Fitting a nanobody to a nucleotidyltransferase domain

This site asks a binder to meet two kinds of chemistry at once: a helix studded with positively charged arginines, and a nearby stretch of strand and loop bearing nonpolar and aromatic side chains. The target is a nucleotidyltransferase domain-containing protein from the Terrabacteria group, possibly just one domain of it. All structures and binding effects described here are computed, and none is measured.

Target sequence: MSATDDILDEVVRRIADQVHPRRVILFGSAARGQQHRDSDFDLLVVMPDGTHRRRTAQYLYAHLGSDRPPVDLVVATETDIELHGDTPGYIYRAALREGKELHAA

Starting nanobody: EVQLVESGGGLVQAGGSLRLSCVASGITDGLYDMAWYRQPPGNERDWVATIVGRVTEYADSVKGRFTVSRDNAKNTLYLQMNSLEPEDTATYYCWDHDSEIWGQGTLVTVSS

The two are predicted to dock like this:
């Protein structure tokens, strides 16, 4: 397990403790092995239906602390994933096809 | 209530560039999950680009030529369109996924 994976494990733990997601999926350049030093880690946070997506992302940015690598958060609901996980125009498609699942409740 | 107003469309020669803007009002927590669509004359509305937070995705037909971006200080979504082709001729619409509100559109015409 790399030092980067260790740091992501802590971020994922904090996300799980703060908002109790169903899933957290790493995607983007890091999941494809193409991460550059200045790249953010892209995380898809799948929440129960009824979750306010924008406010949840803002809450996490405010409460994950500064002792972590930079992350970009995409918050989705389970219904979003079920209905649109393979739909062009919905950002989840790349995450579900190429992503690495870091947490499952 | 959320309202979206697009601007920046017009007539441009093939190979040219345009920058579209979409100003949002009624959004209190900042822009999050937004997209650009386009409707060519006589055709259905097609997806162009999406931005969620800082993450972007593009239709294959526009990758490398178009860039979506957002300025939350101005509640504005942008689409920078470079290397325009006649097939890019369409009415361009801004879409907010969370409120499910469309803008009224801005016409882009690319002449050969």
């Amino acid at each position: 397990m790399s030092a980067t994976d260790d740091i992501l494990d802590e971020v994922v733990r904090r996300i799980a403790d703060q908002v109790h997601p169903r899933r957290v999926i790493l995607f983007g350049s890091a999941a494809r092995g193409q991460q550059h030093r200045d790249s953010d880690f892209d995380l898809l946070v799948v929440m129960p239906d009824g979750t306010h997506r924008r406010r949840t992302a803002q809450y996490l940015y405010a409460h994950l602390g500064s002792d972590r690598p930079p992350v970009d958060l995409v918050v989705a609901t389970e219904t979003d994933i079920e209905l649109h996980g393979d739909t062009p125009g919905y950002i989840y498609r790349a995450a579900l096809r190429e992503g690495k699942e870091l947490h499952a409740a | 209530e959320v309202q979206l107003v697009e601007s920046g469309g017009g007539l441009v020669q093939a190979g040219g560039s345009l920058r579209l803007s979409c100003v949002a009002s009624g959004i209190t927590d900042g822009l999050y999950d937004m997209a650009w669509y386009r409707q060519p004359p006589g055709n259905e509305r097609d997806w162009v680009a999406t931005i969620v937070g800082r993450v972007t995705e593009y239709a294959d037909s526009v990758k490398g030529r178009f860039t979506v971006s957002r300025d939350n200080a101005k509640n504005t979504l942008y689409l920078q369109m470079n290397s325009l082709e006649p097939e890019d001729t369409a009415t361009y619409y801004c879409w907010d996924h969370d409120s499910e509100i469309w803008g009224q559109g801005t016409l882009v015409t690319v002449s050969s």

Residues are numbered sequentially along each chain, not by an antibody scheme. Mutations are always in the binder, and each variant is compared with the parent sequence, the best design up to that point.

1. How does predicted binding shift, if at all, with Y32L/V52R? It shifts sharply downward, and no reliable pose emerges. In the parent, CDR1 Tyr32 rests against target Arg53, Arg54 and Ala57 and hydrogen-bonds to the Val75 backbone, while CDR2 Val52 meets target Val74 and Ile91. Leucine cannot supply that bond, and arginine brings positive charge to a nonpolar patch. Either change could be responsible.

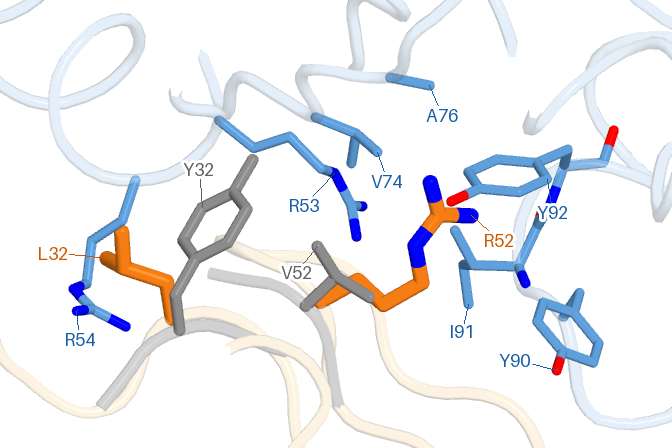
Y32L/V52R laid onto the parent's pose near target Arg53, Arg54, Val74 and Ile91, with old side chains gray, new ones orange and target residues blue. Only one of the repeated predictions is pictured each time, with dashes for its possible hydrogen bonds; the text follows the consensus of the predictions, so the two can differ.

2. Does V55I bring about stronger predicted binding than the parent's? No; the two are about level. CDR2 Val55 already touches target Phe27, Val74 and Ile91. Isoleucine keeps these and reaches Asp42 and Asp72, while binder His97 gains a hydrogen bond to target Asp80. The extra carbon seems to fit without helping, so valine stays.

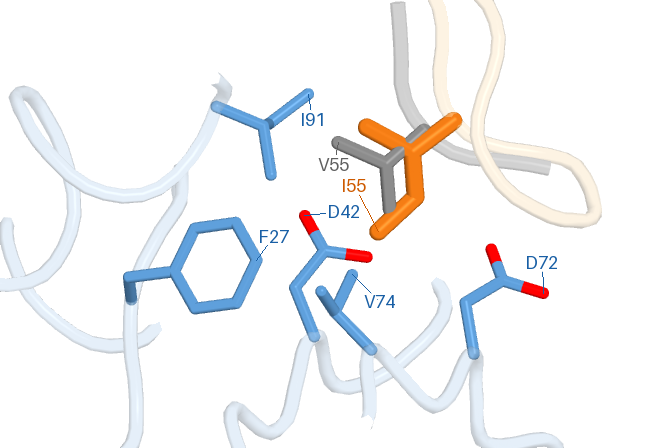
V55I among target Phe27, Asp42, Asp72, Val74 and Ile91.

3. Would Y32V/T56V be predicted to bind less well than the parent? Yes, much weaker binding is predicted, with no dependable pose. CDR2 Thr56 only grazes target Ile91, whereas Tyr32 lies broadly against the arginine helix. The lost ring is the likelier cause, though the two mutations are not separated.

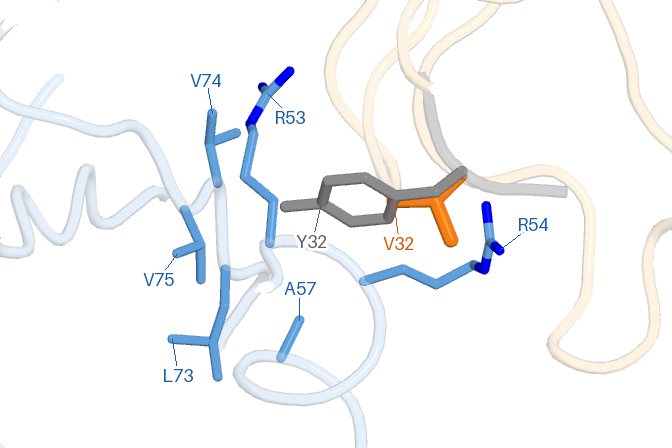
Y32V laid onto the parent's pose beside target Arg53, Arg54 and Ala57.

4. Could Y32A/E57W weaken the modelled interaction? Yes, it likely weakens it greatly, and the binder's placement becomes uncertain. Alanine removes nearly all of the Tyr32 side chain, while tryptophan adds bulk where CDR2 Glu57 lay against target Ile91. A gap at one site or crowding at the other could explain this.

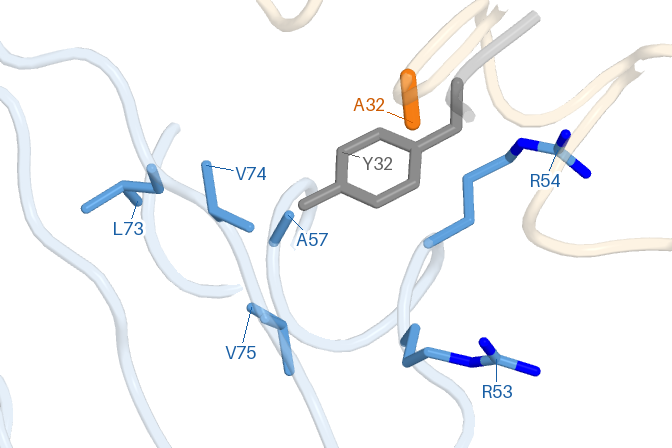
Y32A beside target Arg53, Arg54, Ala57 and Val75.

5. Which way, if any, does computed binding move with Y32F/R54T? It falls steeply, leaving no trustworthy pose. Phenylalanine keeps the ring but lacks tyrosine's hydrogen-bonding hydroxyl. Threonine cannot reproduce the salt bridge from the binder's Arg54, in CDR2, to target Asp72. Two polar links are at stake together, so neither can take the blame alone.

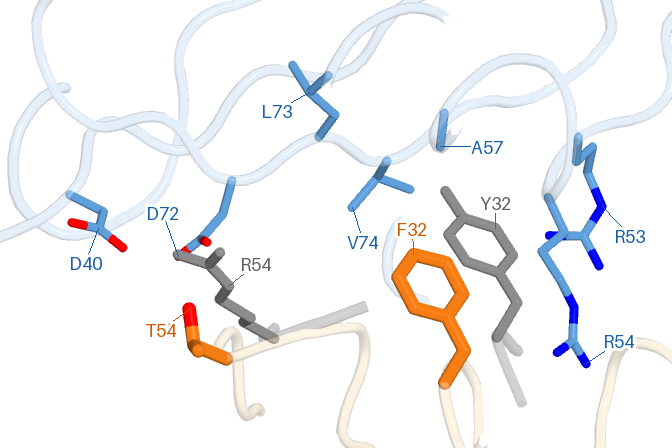
Y32F/R54T near target Arg53, Arg54, Ala57 and Asp72.

6. Is D33F/T56V predicted to bind more strongly than the parent? No, predicted binding weakens. CDR1 Asp33 forms a salt bridge with target Arg53; phenylalanine instead settles against target Val74, Tyr90 and Tyr92. Val56 makes no lasting contact where threonine brushed Ile91. The new aromatic packing may be a poor trade for the charge pair.

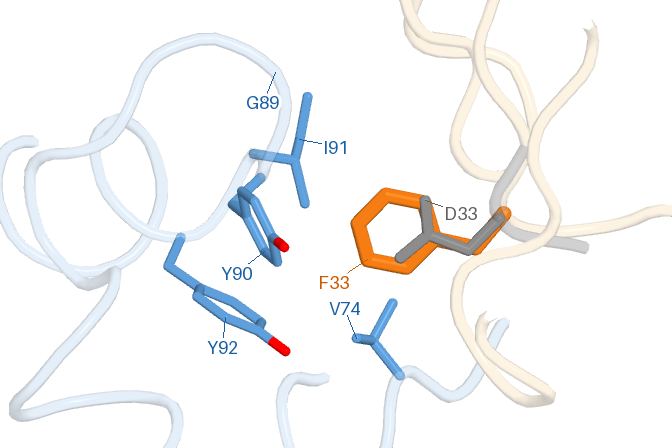
D33F near target Val74, Tyr90 and Tyr92, with the old binder laid onto the new pose.

7. Should G30A/T50D be expected to bind less well than the parent? Yes, far weaker binding is expected, and no convincing pose is found. CDR1 Gly30 only skims target Arg54, while CDR2 Thr50 hydrogen-bonds to the backbone of target Gly89. Aspartate may put an unpartnered charge against that loop, or alanine may restrict a bend that glycine allows.

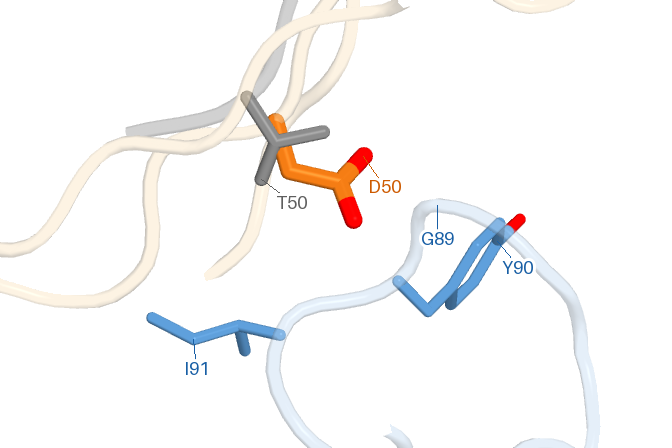
T50D beside target Gly89, Tyr90 and Ile91.

8. Could V52E/H97Q weaken the predicted interaction? Yes, it likely does. Glu52 keeps valine's contacts with target Val74 and Ile91 and adds a salt bridge to Arg53. In CDR3, Gln97 stays against target Tyr90, as histidine did, and hydrogen-bonds to Tyr92. However, binder Asp29 loses its salt bridge to target Arg55, and Tyr32 loses target Arg53 and Val75. The local gains seem to come at CDR1's expense.

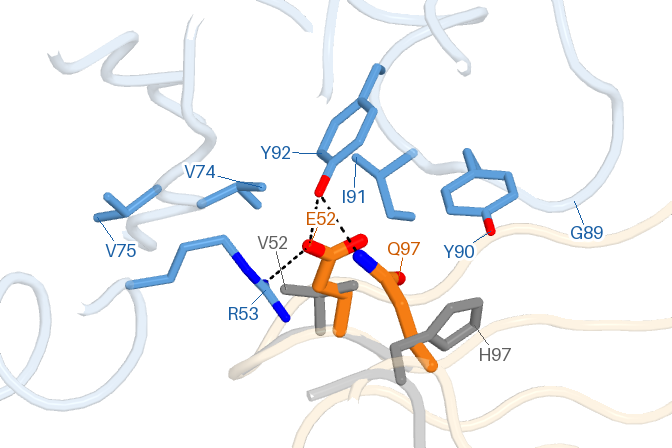
V52E/H97Q near target Arg53, Val74, Tyr90, Ile91 and Tyr92.

9. What happens to modelled binding with D29Q/G30E? It shifts downward. CDR1 Asp29 gives up its salt bridge with target Arg55, and the neutral glutamine hydrogen-bonds to target Arg54 instead. Glu30 presses against that same arginine, which glycine hardly reached, but forms no salt bridge. Moving the negative charge along by one position apparently does not replace the original pairing.

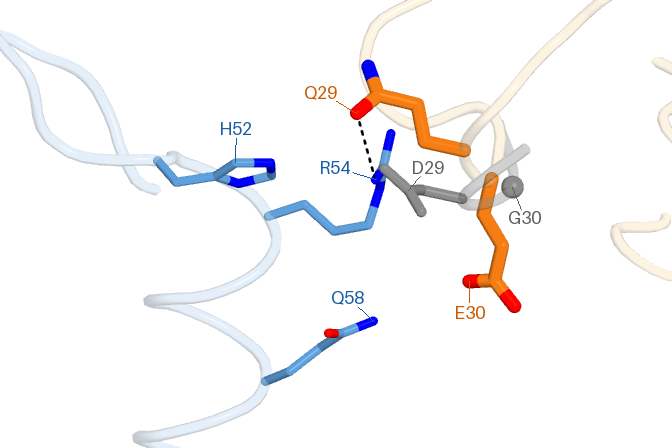
D29Q/G30E near target His52, Arg54 and Gln58, with the old binder laid onto the new pose.

10. Does G30I/Y32D improve on the parent's predicted binding? No, it weakens drastically, and the pose is left unresolved. An acid near the target's arginines sounds attractive, but aspartate cannot cover the surface that Tyr32 does. Isoleucine may also strain the loop at Gly30, which had little contact to lose.

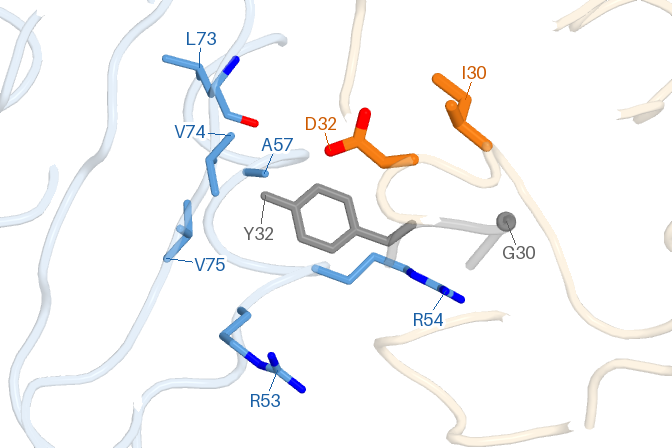
G30I/Y32D near target Arg53, Arg54 and Ala57.

11. Would one anticipate poorer computed binding from D33W/R54K than from the parent? Yes, weaker binding is predicted, with no firm pose to inspect. Tryptophan removes the charge that paired Asp33 with target Arg53. Lysine keeps binder position 54 positive but may not match arginine's grip on target Asp72. Their separate effects are unknown.

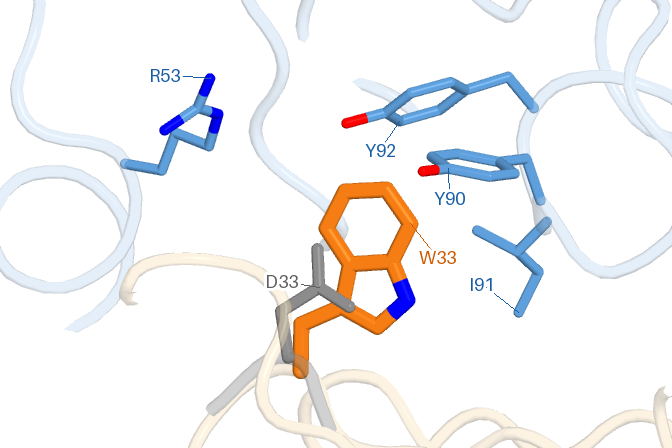
D33W near target Arg53, Tyr90, Ile91 and Tyr92.

12. Could Y32W weaken the computed interaction? Unlikely; it should stay similar. Tryptophan retains target Arg54 and Ala57 and adds Gln58, but lacks tyrosine's contact with Arg53 and bond to Val75. Binder Asp33 also loses its salt bridge to target Arg53, while Thr50 gains contact with Ile91. A broad ring may make up for those losses, but with no net gain, tyrosine stays.

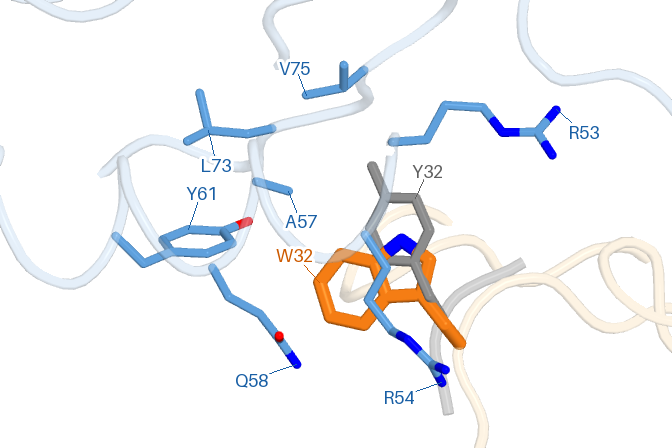
Y32W beside target Arg53, Arg54, Ala57 and Gln58.

13. How does predicted binding shift, if at all, with V52Q/E57D? It shifts upward, and this becomes the parent sequence. Where valine touched target Val74 and Ile91, Gln52 lies along Tyr90, Ile91 and Tyr92, hydrogen-bonding to the Ile91 backbone and to Tyr92. The shorter Asp57 hardly reaches Ile91. Binder His97 gains a hydrogen bond to target Arg53, and Tyr32 loses its bond to Val75. Glutamine's neutral amide plausibly suits the loop's polar groups, although it is not tested alone.

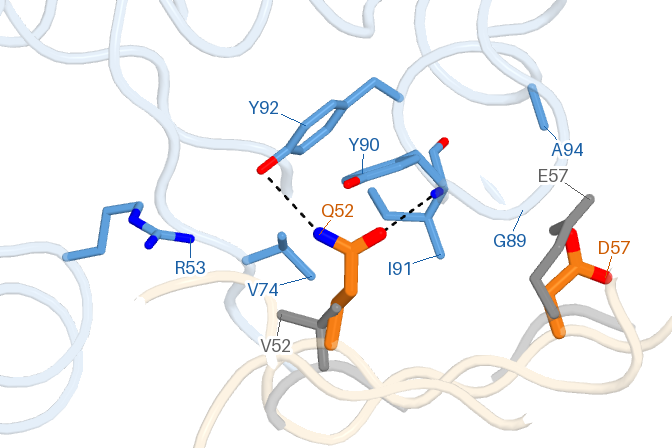
V52Q/E57D near target Val74, Tyr90, Ile91 and Tyr92.

14. Does L31D/R54T bring about stronger modelled binding than the parent's? No, it weakens, and the pose moves. In CDR1, Asp31 engages target Arg54 through packing and a backbone hydrogen bond, where leucine only brushed it. Thr54 hydrogen-bonds to target Asp72 but gives up arginine's packing against Tyr61 and Asp72. Binder Asp29 also loses its links to target His52 and Arg55, perhaps because of the move.

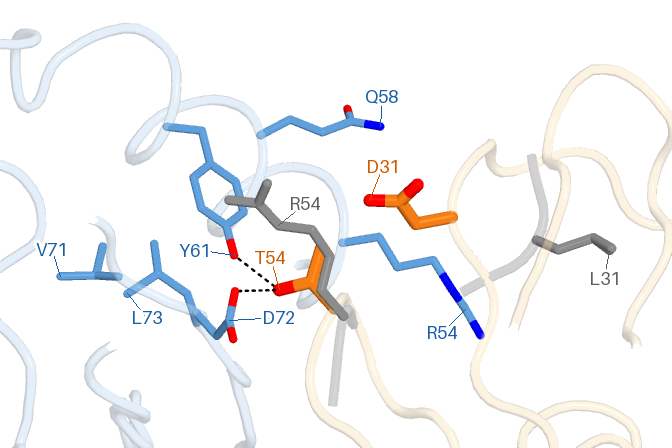
L31D/R54T near target Arg54, Tyr61 and Asp72.

15. Would L31I/T50V be predicted to bind less well than the parent? No; better binding is predicted, and both mutations are carried forward. Ile31, like leucine, scarcely touches target Arg54. Val50 stays against target Gly89 without threonine's hydrogen bond, and the binder's framework Trp47 gains contact with target Pro88. Binder Tyr32 and His97 lose contacts with target Arg53. A nonpolar face may suit the loop, but the contacts do not clearly explain the gain.

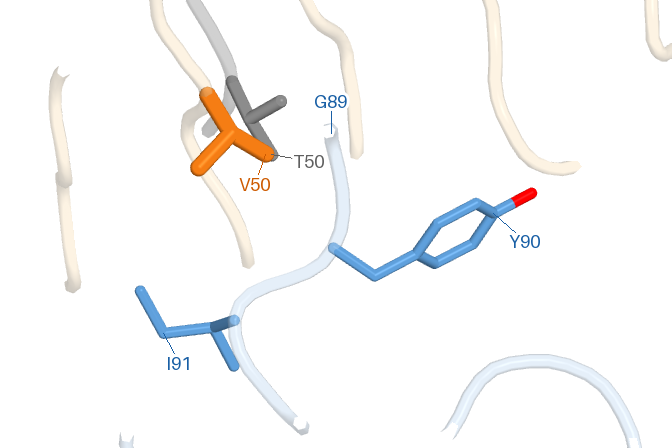
T50V beside target Gly89, Tyr90 and Ile91.

16. Could D57M weaken the predicted interaction? Unlikely; it should strengthen it, and methionine joins the parent sequence. Asp57 makes only glancing contact with target Ile91 and Ala94, whereas Met57 fits against Gly89 and Ile91. Binder Gln52 loses its packing on target Tyr90. This single mutation earns the credit, probably because a flexible, uncharged chain covers the nonpolar patch better than a short acid.

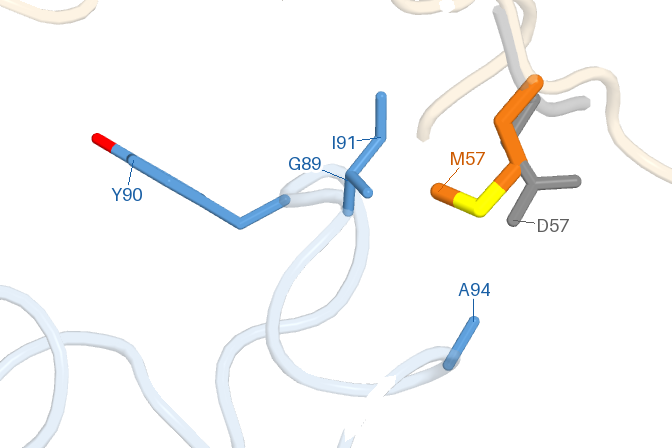
D57M beside target Gly89, Ile91 and Ala94.

17. Which way, if any, does computed binding move with D33N/Q52V? It drops sharply. Asn33 loses the salt bridge to target Arg53 and only grazes Tyr92. Val52 touches target Val74 but gives up glutamine's packing and backbone hydrogen bond at Ile91. Binder Trp95 also loses a hydrogen bond to target Tyr90. Tyr32 gains contacts, apparently too little to offset losses on both helix and loop.

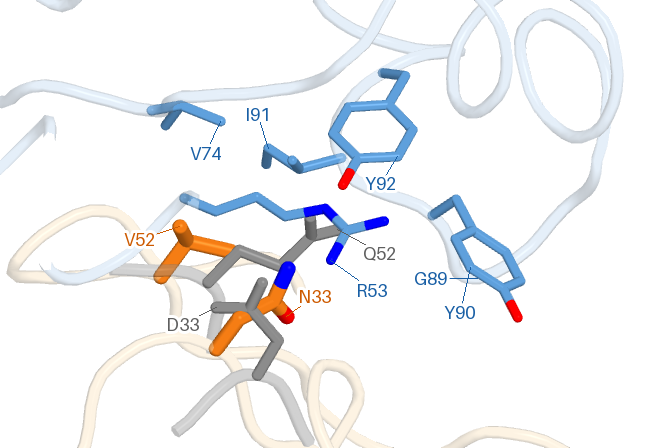
D33N/Q52V near target Arg53, Val74, Ile91 and Tyr92.

18. Is H97N predicted to bind more strongly than the parent? No, predicted binding is far weaker. His97 rests against target Tyr90, while the smaller asparagine only skims Arg53, Tyr90 and Tyr92. Binder Val50 loses target Gly89, and the hydrogen bonds from Gln52 to Ile91 and Trp95 to Tyr90 disappear. The histidine ring may therefore steady the whole contact with this loop.

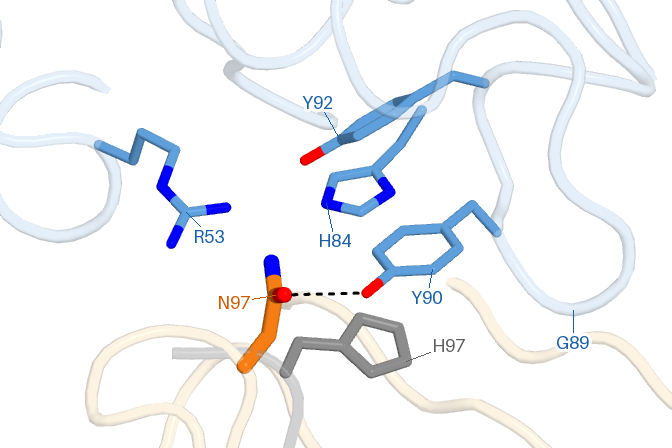
H97N near target Arg53, Tyr90 and Tyr92.

The best design overall is variant 16, which differs from the start by L31I/T50V/V52Q/E57M. It is predicted to bind far better than the starting nanobody, and its interface is modelled with confidence.

Final sequence: EVQLVESGGGLVQAGGSLRLSCVASGITDGIYDMAWYRQPPGNERDWVAVIQGRVTMYADSVKGRFTVSRDNAKNTLYLQMNSLEPEDTATYYCWDHDSEIWGQGTLVTVSS

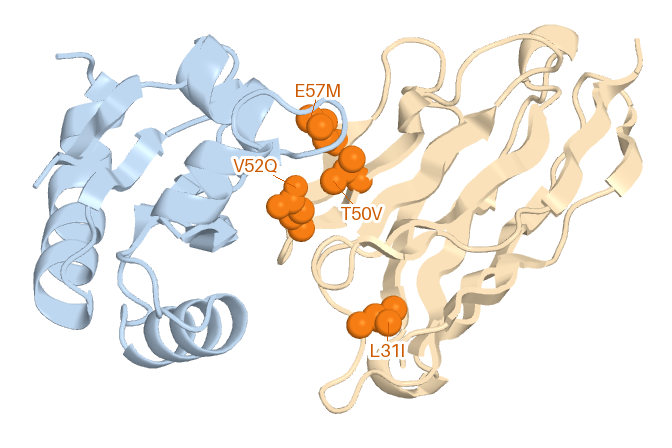
The whole final complex, with the target pale blue, the binder pale orange and the side chains that differ from the start as orange spheres.

Against the target loop from Pro88 to Ile91, the predictions favor mostly uncharged binder side chains: Trp47, Val50 and Met57 for packing, Gln52 for a hydrogen bond to the Ile91 backbone, and Trp95 and His97 to hold Tyr90. Single mutations give the firmest support to Met57 and His97. Binder position 55 takes valine or isoleucine against target Phe27 and Val74.

At the helix, they favor binder Asp33 and Asp98 paired with target Arg53, and tyrosine or tryptophan at binder position 32 against target Arg54, with Asp29 and Gly30 adding backbone hydrogen bonds there. The binder's own Arg54 is best kept against target Tyr61 and Asp72.

The predictions disfavor asparagine at binder position 97. Less certainly, since these mutations come only in pairs, they argue against smaller residues at 32, replacing Gly30 or Asp33, and charges at 50 or 52. An added contact is worth checking against what it displaces elsewhere.